# Substitutions in a nanobody against a TonB C-terminal domain-containing protein

A phenylalanine in a loop stood out at the binding site of this target, a TonB C-terminal domain-containing protein from Cytophagales. The starting nanobody gathered aromatic side chains around it and reached across the neighbouring strands. The structures and every change in binding described here came from computation, and no measurement confirmed them.

Target sequence: MRRNRFLLVVYFCFMTTLCFGNEVVSDTLKNPKDHPNDIIFISVVDKWPEYIGGQKEMYKFISENVNQAVATKKGMVNLRFVIEKDGSIGDVEILRSLCPTCDEEAKRVIKLMPKWKPGQVNYRHVRCYYHMPIVFK

Starting nanobody: QVQLQESGGGLVQPGGSLRLSCAASGFISENSYMYWVRQAPEKGLEWVSTIYVYSNKTYYKDSVKGRFTVSRDNAKNTLYLQMNSLKPEDAAQYYCATHDYMKQQKLYRGQGTQVTVSS

Predicted structure:
């Protein structure tokens, strides 16, 4: 019955944790739907989210996928989007609009991206904002 | 390059107010985000507030929303954090940081200013 004594030790440690009385509060940072602030700005991550292959491959992907012909103006669309814990692209927000067709094309291209390497805090993958422009020449 | 210098920290009683300043030397472009982050002795870095230079759109951690206000004086190249209704949990080293999203690998951060809240 050594396994039962092991379970009692774990149970005892759980009981002492209850004496501190606030371990439940720390769980609020683990559920991003319940806590919108669980999306982390890059200013506090240990490792930034990264496009696989680095910036050179990211700009290559953009140049190969952007339809320049939809633009009615030259300039840039500035976007913020979420890199999810699994590296997928989450919500995409326009921060600086250029033109309606430019804005939609920029969102489309961002949503086409393959999975990124996610950001990290304390060796854990986090949901992280990423900011970049899409340029229309 | 950009250098940031925070000031305005100090000792304050609970419920008190402080105004932090972050003087930037070097160019802060309209493509930049500026941040307030803080670190308490037994915690990692915690995001507090963000301002987007182009639009002056502001963002706050929920626990400081309604108590803290981030603002910018473009002419002085200075970021501010007005902190009202201070609580013991707000005690930390406060850092200003900036990131130009056209230069995605470069975050500049100051040395910080200490905020102490004691009753």
């Amino acid at each position: 019955m050594r396994r039962n004594r092991f379970l009692l030790v774990v149970y005892f440690c759980f009981m002492t944790t209850l004496c501190f009385g606030n371990e439940v509060v720390s769980d609020t940072l683990k559920n991003p739907k319940d806590h919108p602030n669980d999306i982390i700005f890059i200013s506090v991550v240990d490792k930034w989210p990264e496009y696989i292959g680095g910036q050179k491959e990211m700009y290559k992907f953009i140049s190969e996928n952007v339809n320049q012909a939809v633009a009615t103006k030259k300039g840039m669309v500035n976007l913020r989007f979420v890199i999810e814990k699994d590296g997928s692209i989450g919500d995409v927000e326009i921060l600086r609009s250029l033109c309606p067709t430019c804005d939609e094309e920029a969102k489309r291209v961002i949503k086409l991206m393959p999975k990124w390497k996610p950001g990290q805090v304390n060796y854990r993958h986090v949901r992280c904002y990423y900011h970049m422009p899409i340029v229309f020449k | 390059q950009v250098q940031l210098q925070e000031s305005g920290g100090g000792l304050v009683q609970p419920g008190g107010s402080l105004r932090l300043s972050c003087a930037a030397s070097g160019f802060i472009s309209e493509n930049s985000y500026m941040y307030w982050v803080r670190q308490a002795p037994e915690k990692g870095l915690e995001w507090v507030s963000t301002i987007y230079v182009y639009s002056n759109k502001t963002y706050y951690k929920d626990s400081v929303k309604g108590r803290f206000t981030v603002s910018r004086d473009n002419a002085k190249n200075t970021l501010y954090l007005q902190m009202n209704s201070l609580k013991p949990e707000d005690a930390a080293q406060y850092y200003c940081a900036t990131h130009d999203y056209m230069k995605q690998q470069k975050l500049y951060r100051g040395q910080g200013t200490q905020v102490t809240v004691s009753s």

Residues are numbered sequentially along each chain, without an antibody numbering scheme.

## 1. Glu30 to Asp

In the binder's CDR1, Glu30 formed a salt bridge with target Arg96. Judged against the starting design, the Asp mutant's predicted hold was about as firm. The pose shifted and the bridge survived, suggesting that either acidic side chain could reach the arginine. Glu30 stayed.

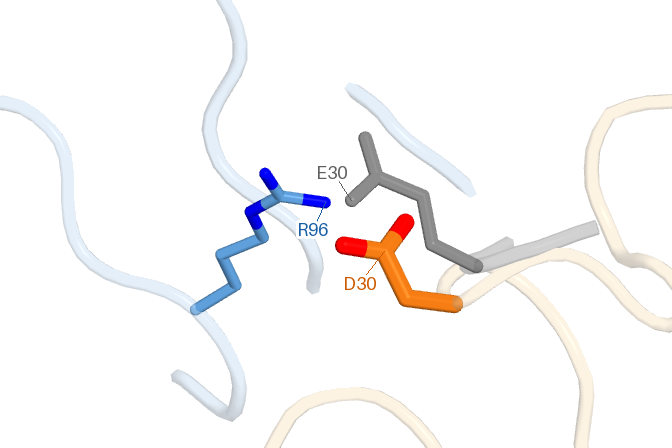
Glu30 to Asp beside target Arg96, with the old side chain gray, the new one orange and target residues blue. Throughout, dashed lines are the polar contacts of just the one model drawn; the text follows the consensus of the predictions, so the two can differ.

## 2. Tyr101 to Gly

Binder Tyr101, in CDR3, hydrogen-bonded to target Asn78 and lay against that residue, His131, Met132 and Pro133. Substituting Gly boosted predicted affinity, and this mutant became the best design so far.

Glycine only grazed the patch, but in the shifted pose binder Asn31 hydrogen-bonded to target Asn78, while binder Tyr52 and Leu107 settled against target Asn78 and Trp48, respectively. Removing the ring, or freeing the backbone, may have let the rest of the binder seat better.

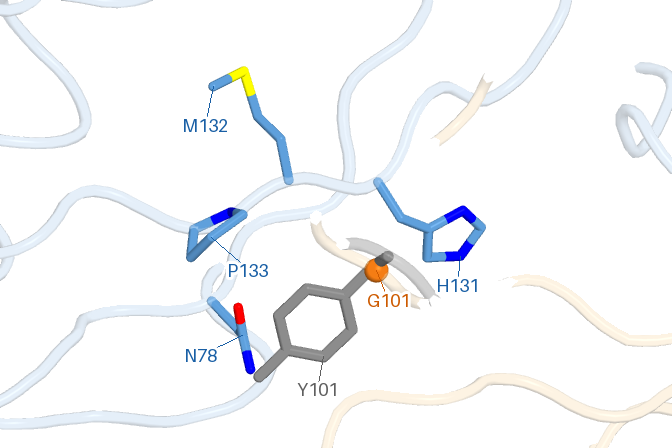
Tyr101 to Gly, with target Asn78, His131, Met132 and Pro133.

## 3. Leu107 to Ala

Further along CDR3, Leu107 rested on target Ser43 and Trp48. Following its substitution with Ala, the modelled complex was far less stable than that of the best design so far. No reliable pose emerged, though a methyl group probably covered too little of this loop surface. Leu107 was kept.

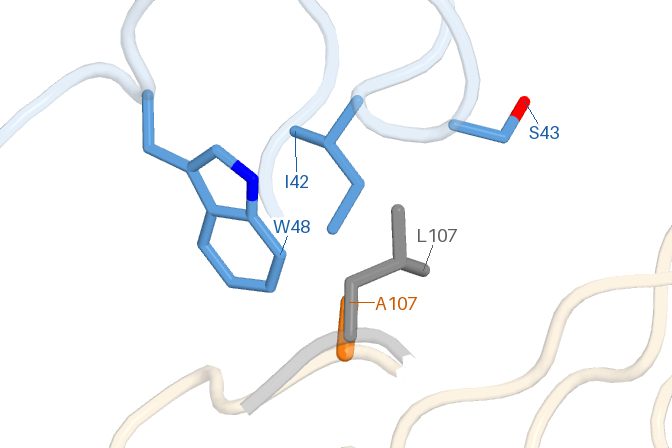
Leu107 to Ala, laid onto the earlier design's pose, with target Ile42, Ser43 and Trp48.

## 4. Leu107 to Phe

The same leucine, against target Ser43 and Trp48, was next exchanged for Phe. With this substitution, the binder was predicted to grip worse, so Leu107 remained. The ring reached the same partners in a shifted pose, and the contacts alone did not explain the loss. A flat ring may have fitted less comfortably than a branched chain.

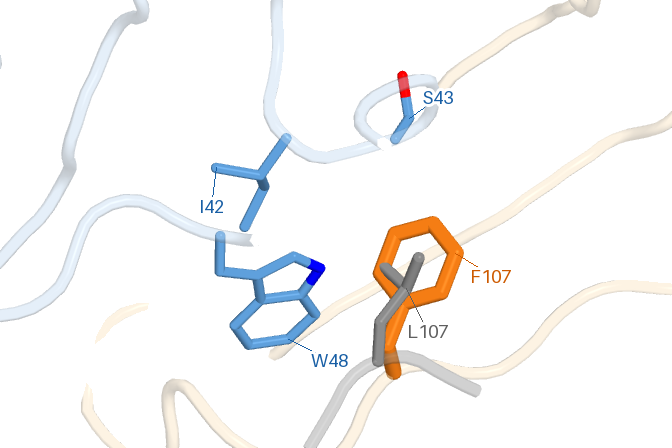
Leu107 to Phe, with target Ile42, Ser43 and Trp48.

## 5. Tyr54 to Glu

In CDR2, Tyr54 leaned on target Arg96. Against the best design so far, the Glu mutant lost heavily on predicted affinity and was dropped.

Glu54 formed a salt bridge with that arginine, but binder Glu30 lost its own, and binder Asn31 lost hydrogen bonds to target Asn78 and Arg96. The new charge apparently competed for a partner already engaged, while sacrificing the ring's packing.

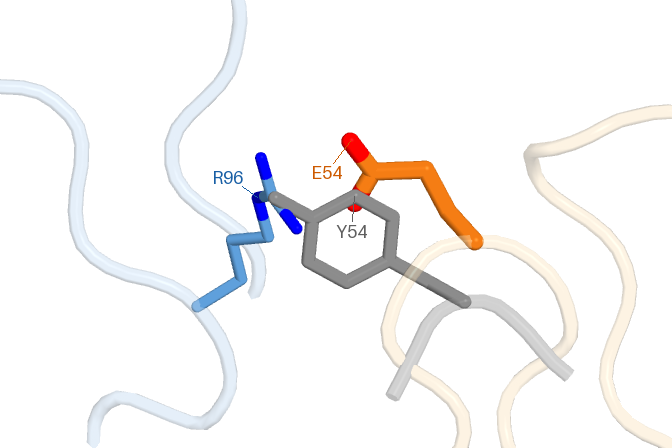
Tyr54 to Glu beside target Arg96.

## 6. Tyr52 to Arg

Tyr52, also in CDR2, hydrogen-bonded to target Asn78 and nestled against it and Leu95. The Arg substitution severely compromised computed affinity and was set aside. The mutant could not be placed with confidence. A flexible, charged chain plausibly made a poor partner for target Leu95, especially with the positive Arg96 next door.

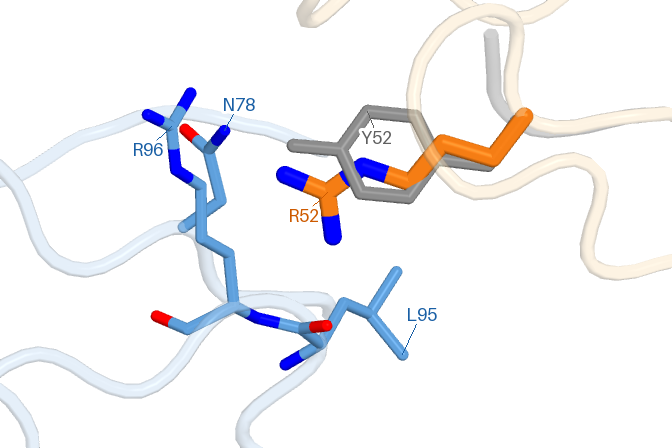
Tyr52 to Arg, laid onto the earlier design's pose, with target Asn78, Leu95 and Arg96.

## 7. Tyr52 to His

Histidine offered a smaller ring in place of the tyrosine spanning target Asn78 and Leu95. Following this substitution, the complex was predicted to be much less stable, and Tyr52 stayed.

His52 still touched target Leu95 but no longer reached Asn78, and binder Tyr33 moved from target Leu95 to Phe41. Aromatic character alone seemed insufficient without tyrosine's length and broader nonpolar face.

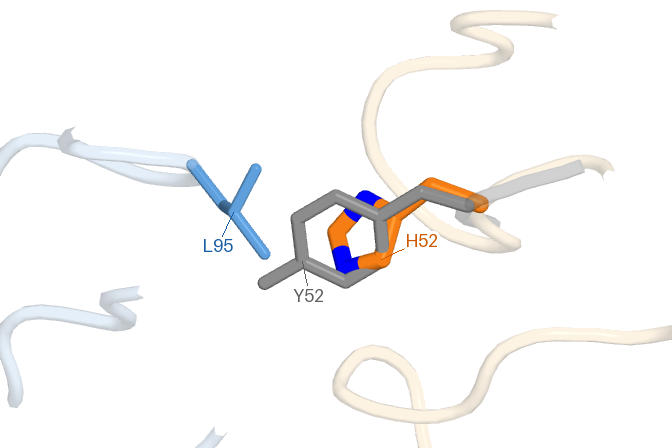
Tyr52 to His beside target Leu95, with the old binder laid onto the new pose.

## 8. Met102 to Phe

In CDR3, Met102 touched target Pro133 and made a backbone hydrogen bond to the target's Tyr59. With Phe there, the binder was predicted to grip better, and this mutant, which also carried Gly101, became the best design so far.

Phe102 spread across target Met76, Asn78, His131, Met132 and Pro133, much of the surface once covered by binder Tyr101. The pose adjusted, and binder Asn31 traded its hydrogen bond to target Arg96 for a backbone one to His131. This partly nonpolar patch seemed to accept a ring more readily from binder position 102 than from 101.

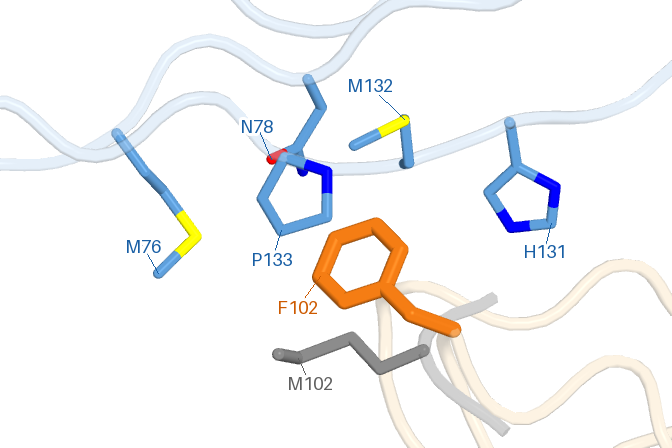
Met102 to Phe among target Met76, Asn78, His131, Met132 and Pro133, with the old binder laid onto the new pose.

## 9. Tyr35 to Leu

Tyr35 of CDR1 sat against target Phe41 and Ser43. Judged against the best design so far, the Leu mutant's predicted hold was far looser, so Tyr35 was retained.

Leucine lost target Phe41 and merely brushed Ser43. New hydrogen bonds from binder Tyr52 to target Arg80 and His131 did not compensate. The shorter side chain probably could not replace ring-against-ring packing.

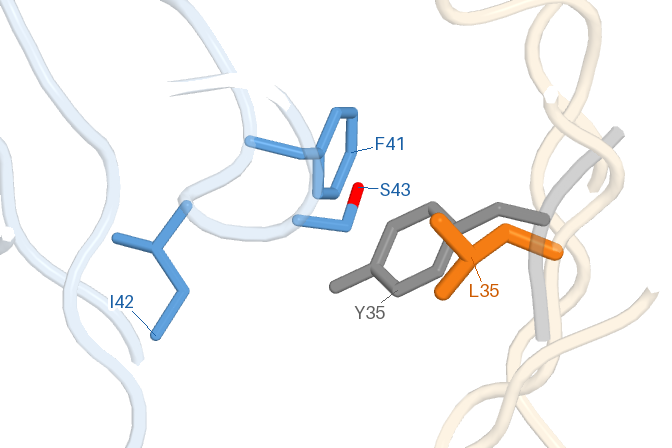
Tyr35 to Leu, with target Phe41, Ile42 and Ser43.

## 10. Tyr59 to Phe

The binder's Tyr59, in CDR2, contacted target His35, Phe41 and Arg80 and hydrogen-bonded to the arginine. Substituting Phe, which removed only the hydroxyl, compromised predicted affinity.

The ring kept target Phe41 and Arg80 but lost His35 and the hydrogen bond. The hydroxyl likely helped anchor this part of the interface, and Tyr59 was kept.

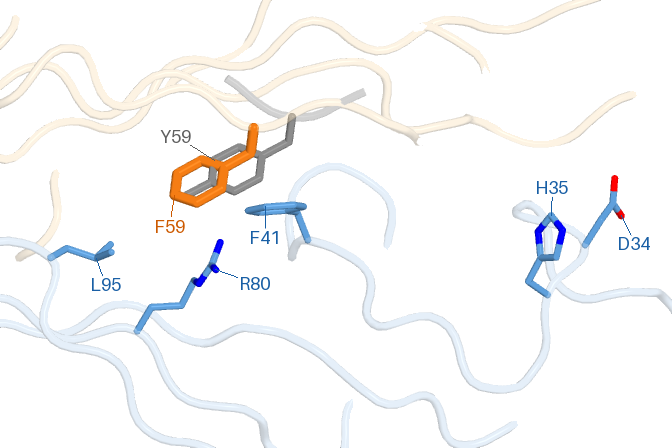
Tyr59 to Phe, with target Asp34, His35, Phe41, Arg80 and Leu95.

## 11. Leu107 to Gly

In the best design so far, binder Leu107 rested only on target Ser43. Following the change to Gly, the computed complex was far less stable, and no dependable pose was found. As with alanine, lost nonpolar bulk was a likely cause, perhaps compounded by a floppier backbone. Leucine stayed.

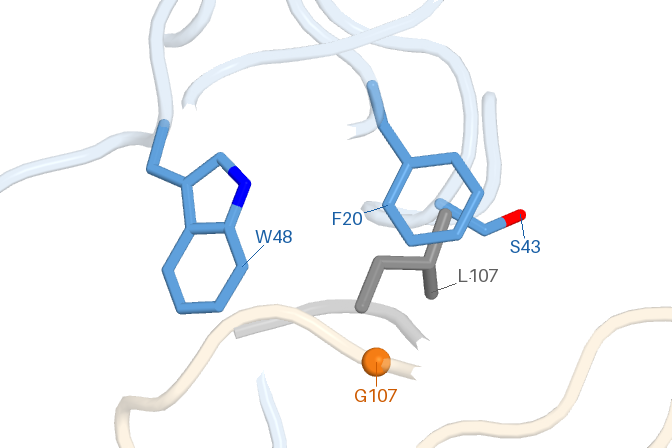
Leu107 to Gly, with target Phe20, Ser43 and Trp48.

## 12. Phe102 to Ser

Binder Phe102 covered target Met76, Asn78, His131, Met132 and Pro133. With Ser in its place, the binder was expected to grip far worse, and the mutant was discarded.

Of that patch, serine kept only Pro133, adding a backbone hydrogen bond to target Tyr59. The preference for Phe over both Met and Ser suggested that broad nonpolar coverage mattered here.

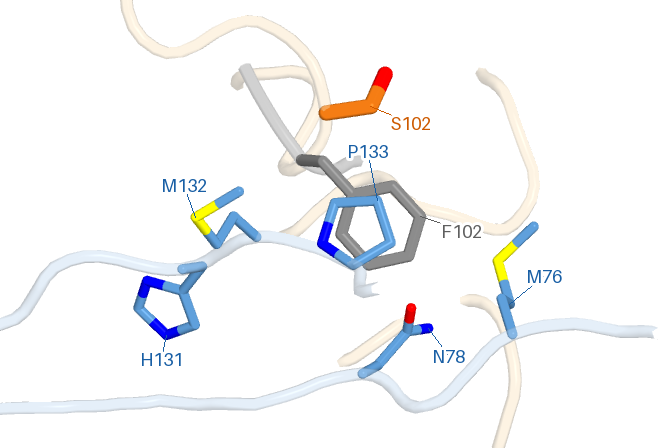
Phe102 to Ser, with target Met76, Asn78, His131, Met132 and Pro133.

## 13. Tyr35 to Arg

Binder Tyr35, lying on target Phe41 and Ser43, was changed to Arg. Against the best design so far, this mutant lost by a wide margin on predicted affinity and went no further.

Arginine touched target Phe41 and hydrogen-bonded to Ser43, but the pose moved and binder Tyr59 came away from target Phe41. Together with the leucine result, this pointed to a need for an aromatic ring.

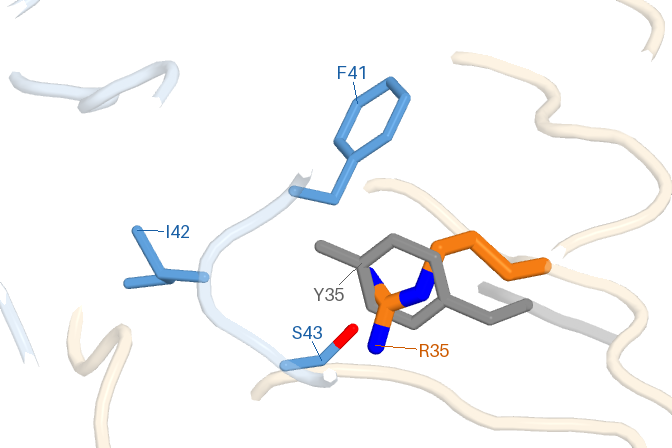
Tyr35 to Arg, with target Phe41, Ile42 and Ser43.

## 14. Leu107 to Glu

Glutamate placed a charge where binder Leu107 met target Ser43. The substitution sharply compromised modelled affinity and was not adopted.

Glu107 found no lasting partner, and binder Tyr35 slipped off target Phe41. A carboxylate is costly to remove from water, so comparable size was probably of little use without leucine's nonpolar character.

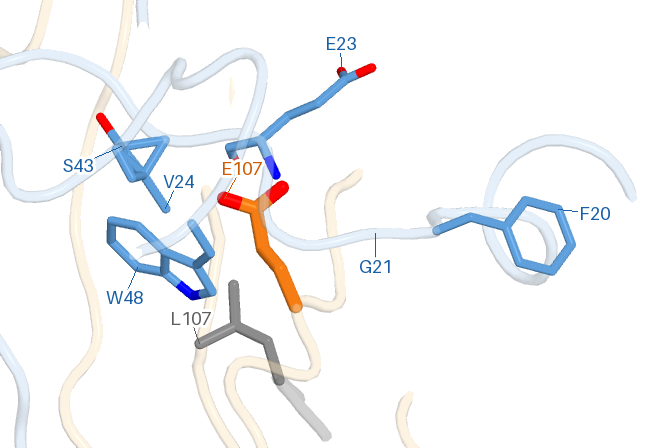
Leu107 to Glu, with target Phe20, Gly21, Glu23, Val24, Ser43 and Trp48.

## 15. Thr50 to Tyr

Thr50 of CDR2 touched target Phe41. Following its substitution with Tyr, the predicted complex was about equally stable, and Thr50 stayed.

Tyrosine kept target Phe41, reached His131 and hydrogen-bonded to Arg80 and His131. Meanwhile, binder Asn31, Tyr33 and Trp47 lost contacts with target His131, Phe41 and His35, respectively. Gains and losses may simply have cancelled.

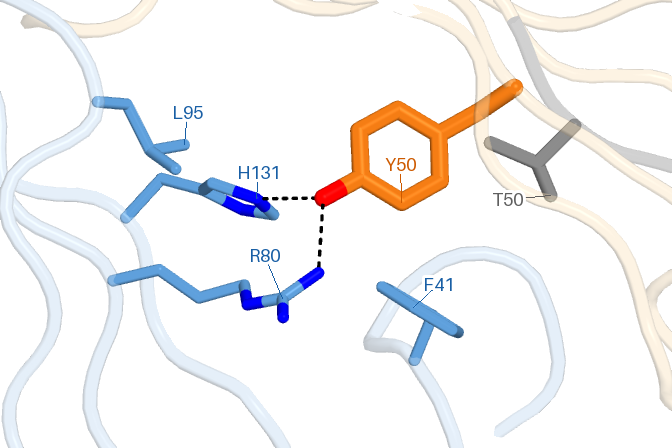
Thr50 to Tyr, with target Phe41, Arg80, Leu95 and His131.

## What the target wanted

The best design overall combined Tyr101 to Gly with Met102 to Phe. Its predicted binding was far better than that of the starting nanobody, although its interface was modelled with only moderate confidence.

Final nanobody: QVQLQESGGGLVQPGGSLRLSCAASGFISENSYMYWVRQAPEKGLEWVSTIYVYSNKTYYKDSVKGRFTVSRDNAKNTLYLQMNSLKPEDAAQYYCATHDGFKQQKLYRGQGTQVTVSS

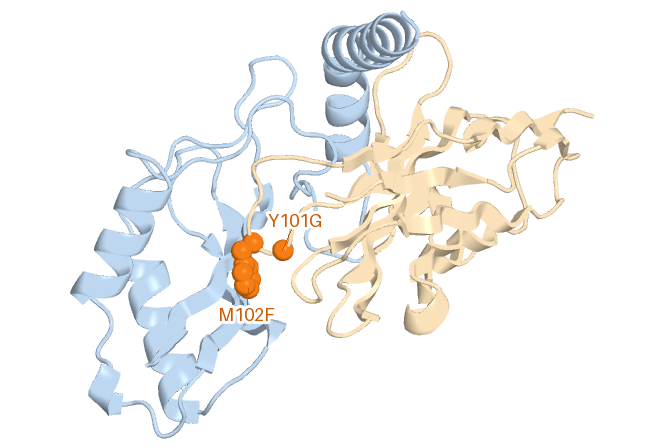
The whole final complex, with the target pale blue, the binder pale orange and the side chains that differ from the start as orange spheres.

The predictions favored aromatic residues at particular binder positions: Phe102, beside Gly101, over the target strands around Met76 and Pro133, and Tyr35 against target Phe41. In CDR2 they favored Tyr52 on target Leu95, Tyr54 on target Arg96, and Tyr59 with its hydroxyl available to target Arg80. Binder position 107 did best with the branched, nonpolar leucine against target Ser43, whereas position 30 accepted Glu or Asp and position 50 accepted Thr or Tyr.

The predictions argued against replacing those interface rings with smaller or charged side chains, crowding target Arg96 with another acid, and shrinking, enlarging or charging binder Leu107. They favored side chains that let the whole interface fit, since a new salt bridge or hydrogen bond often came at the expense of contacts elsewhere.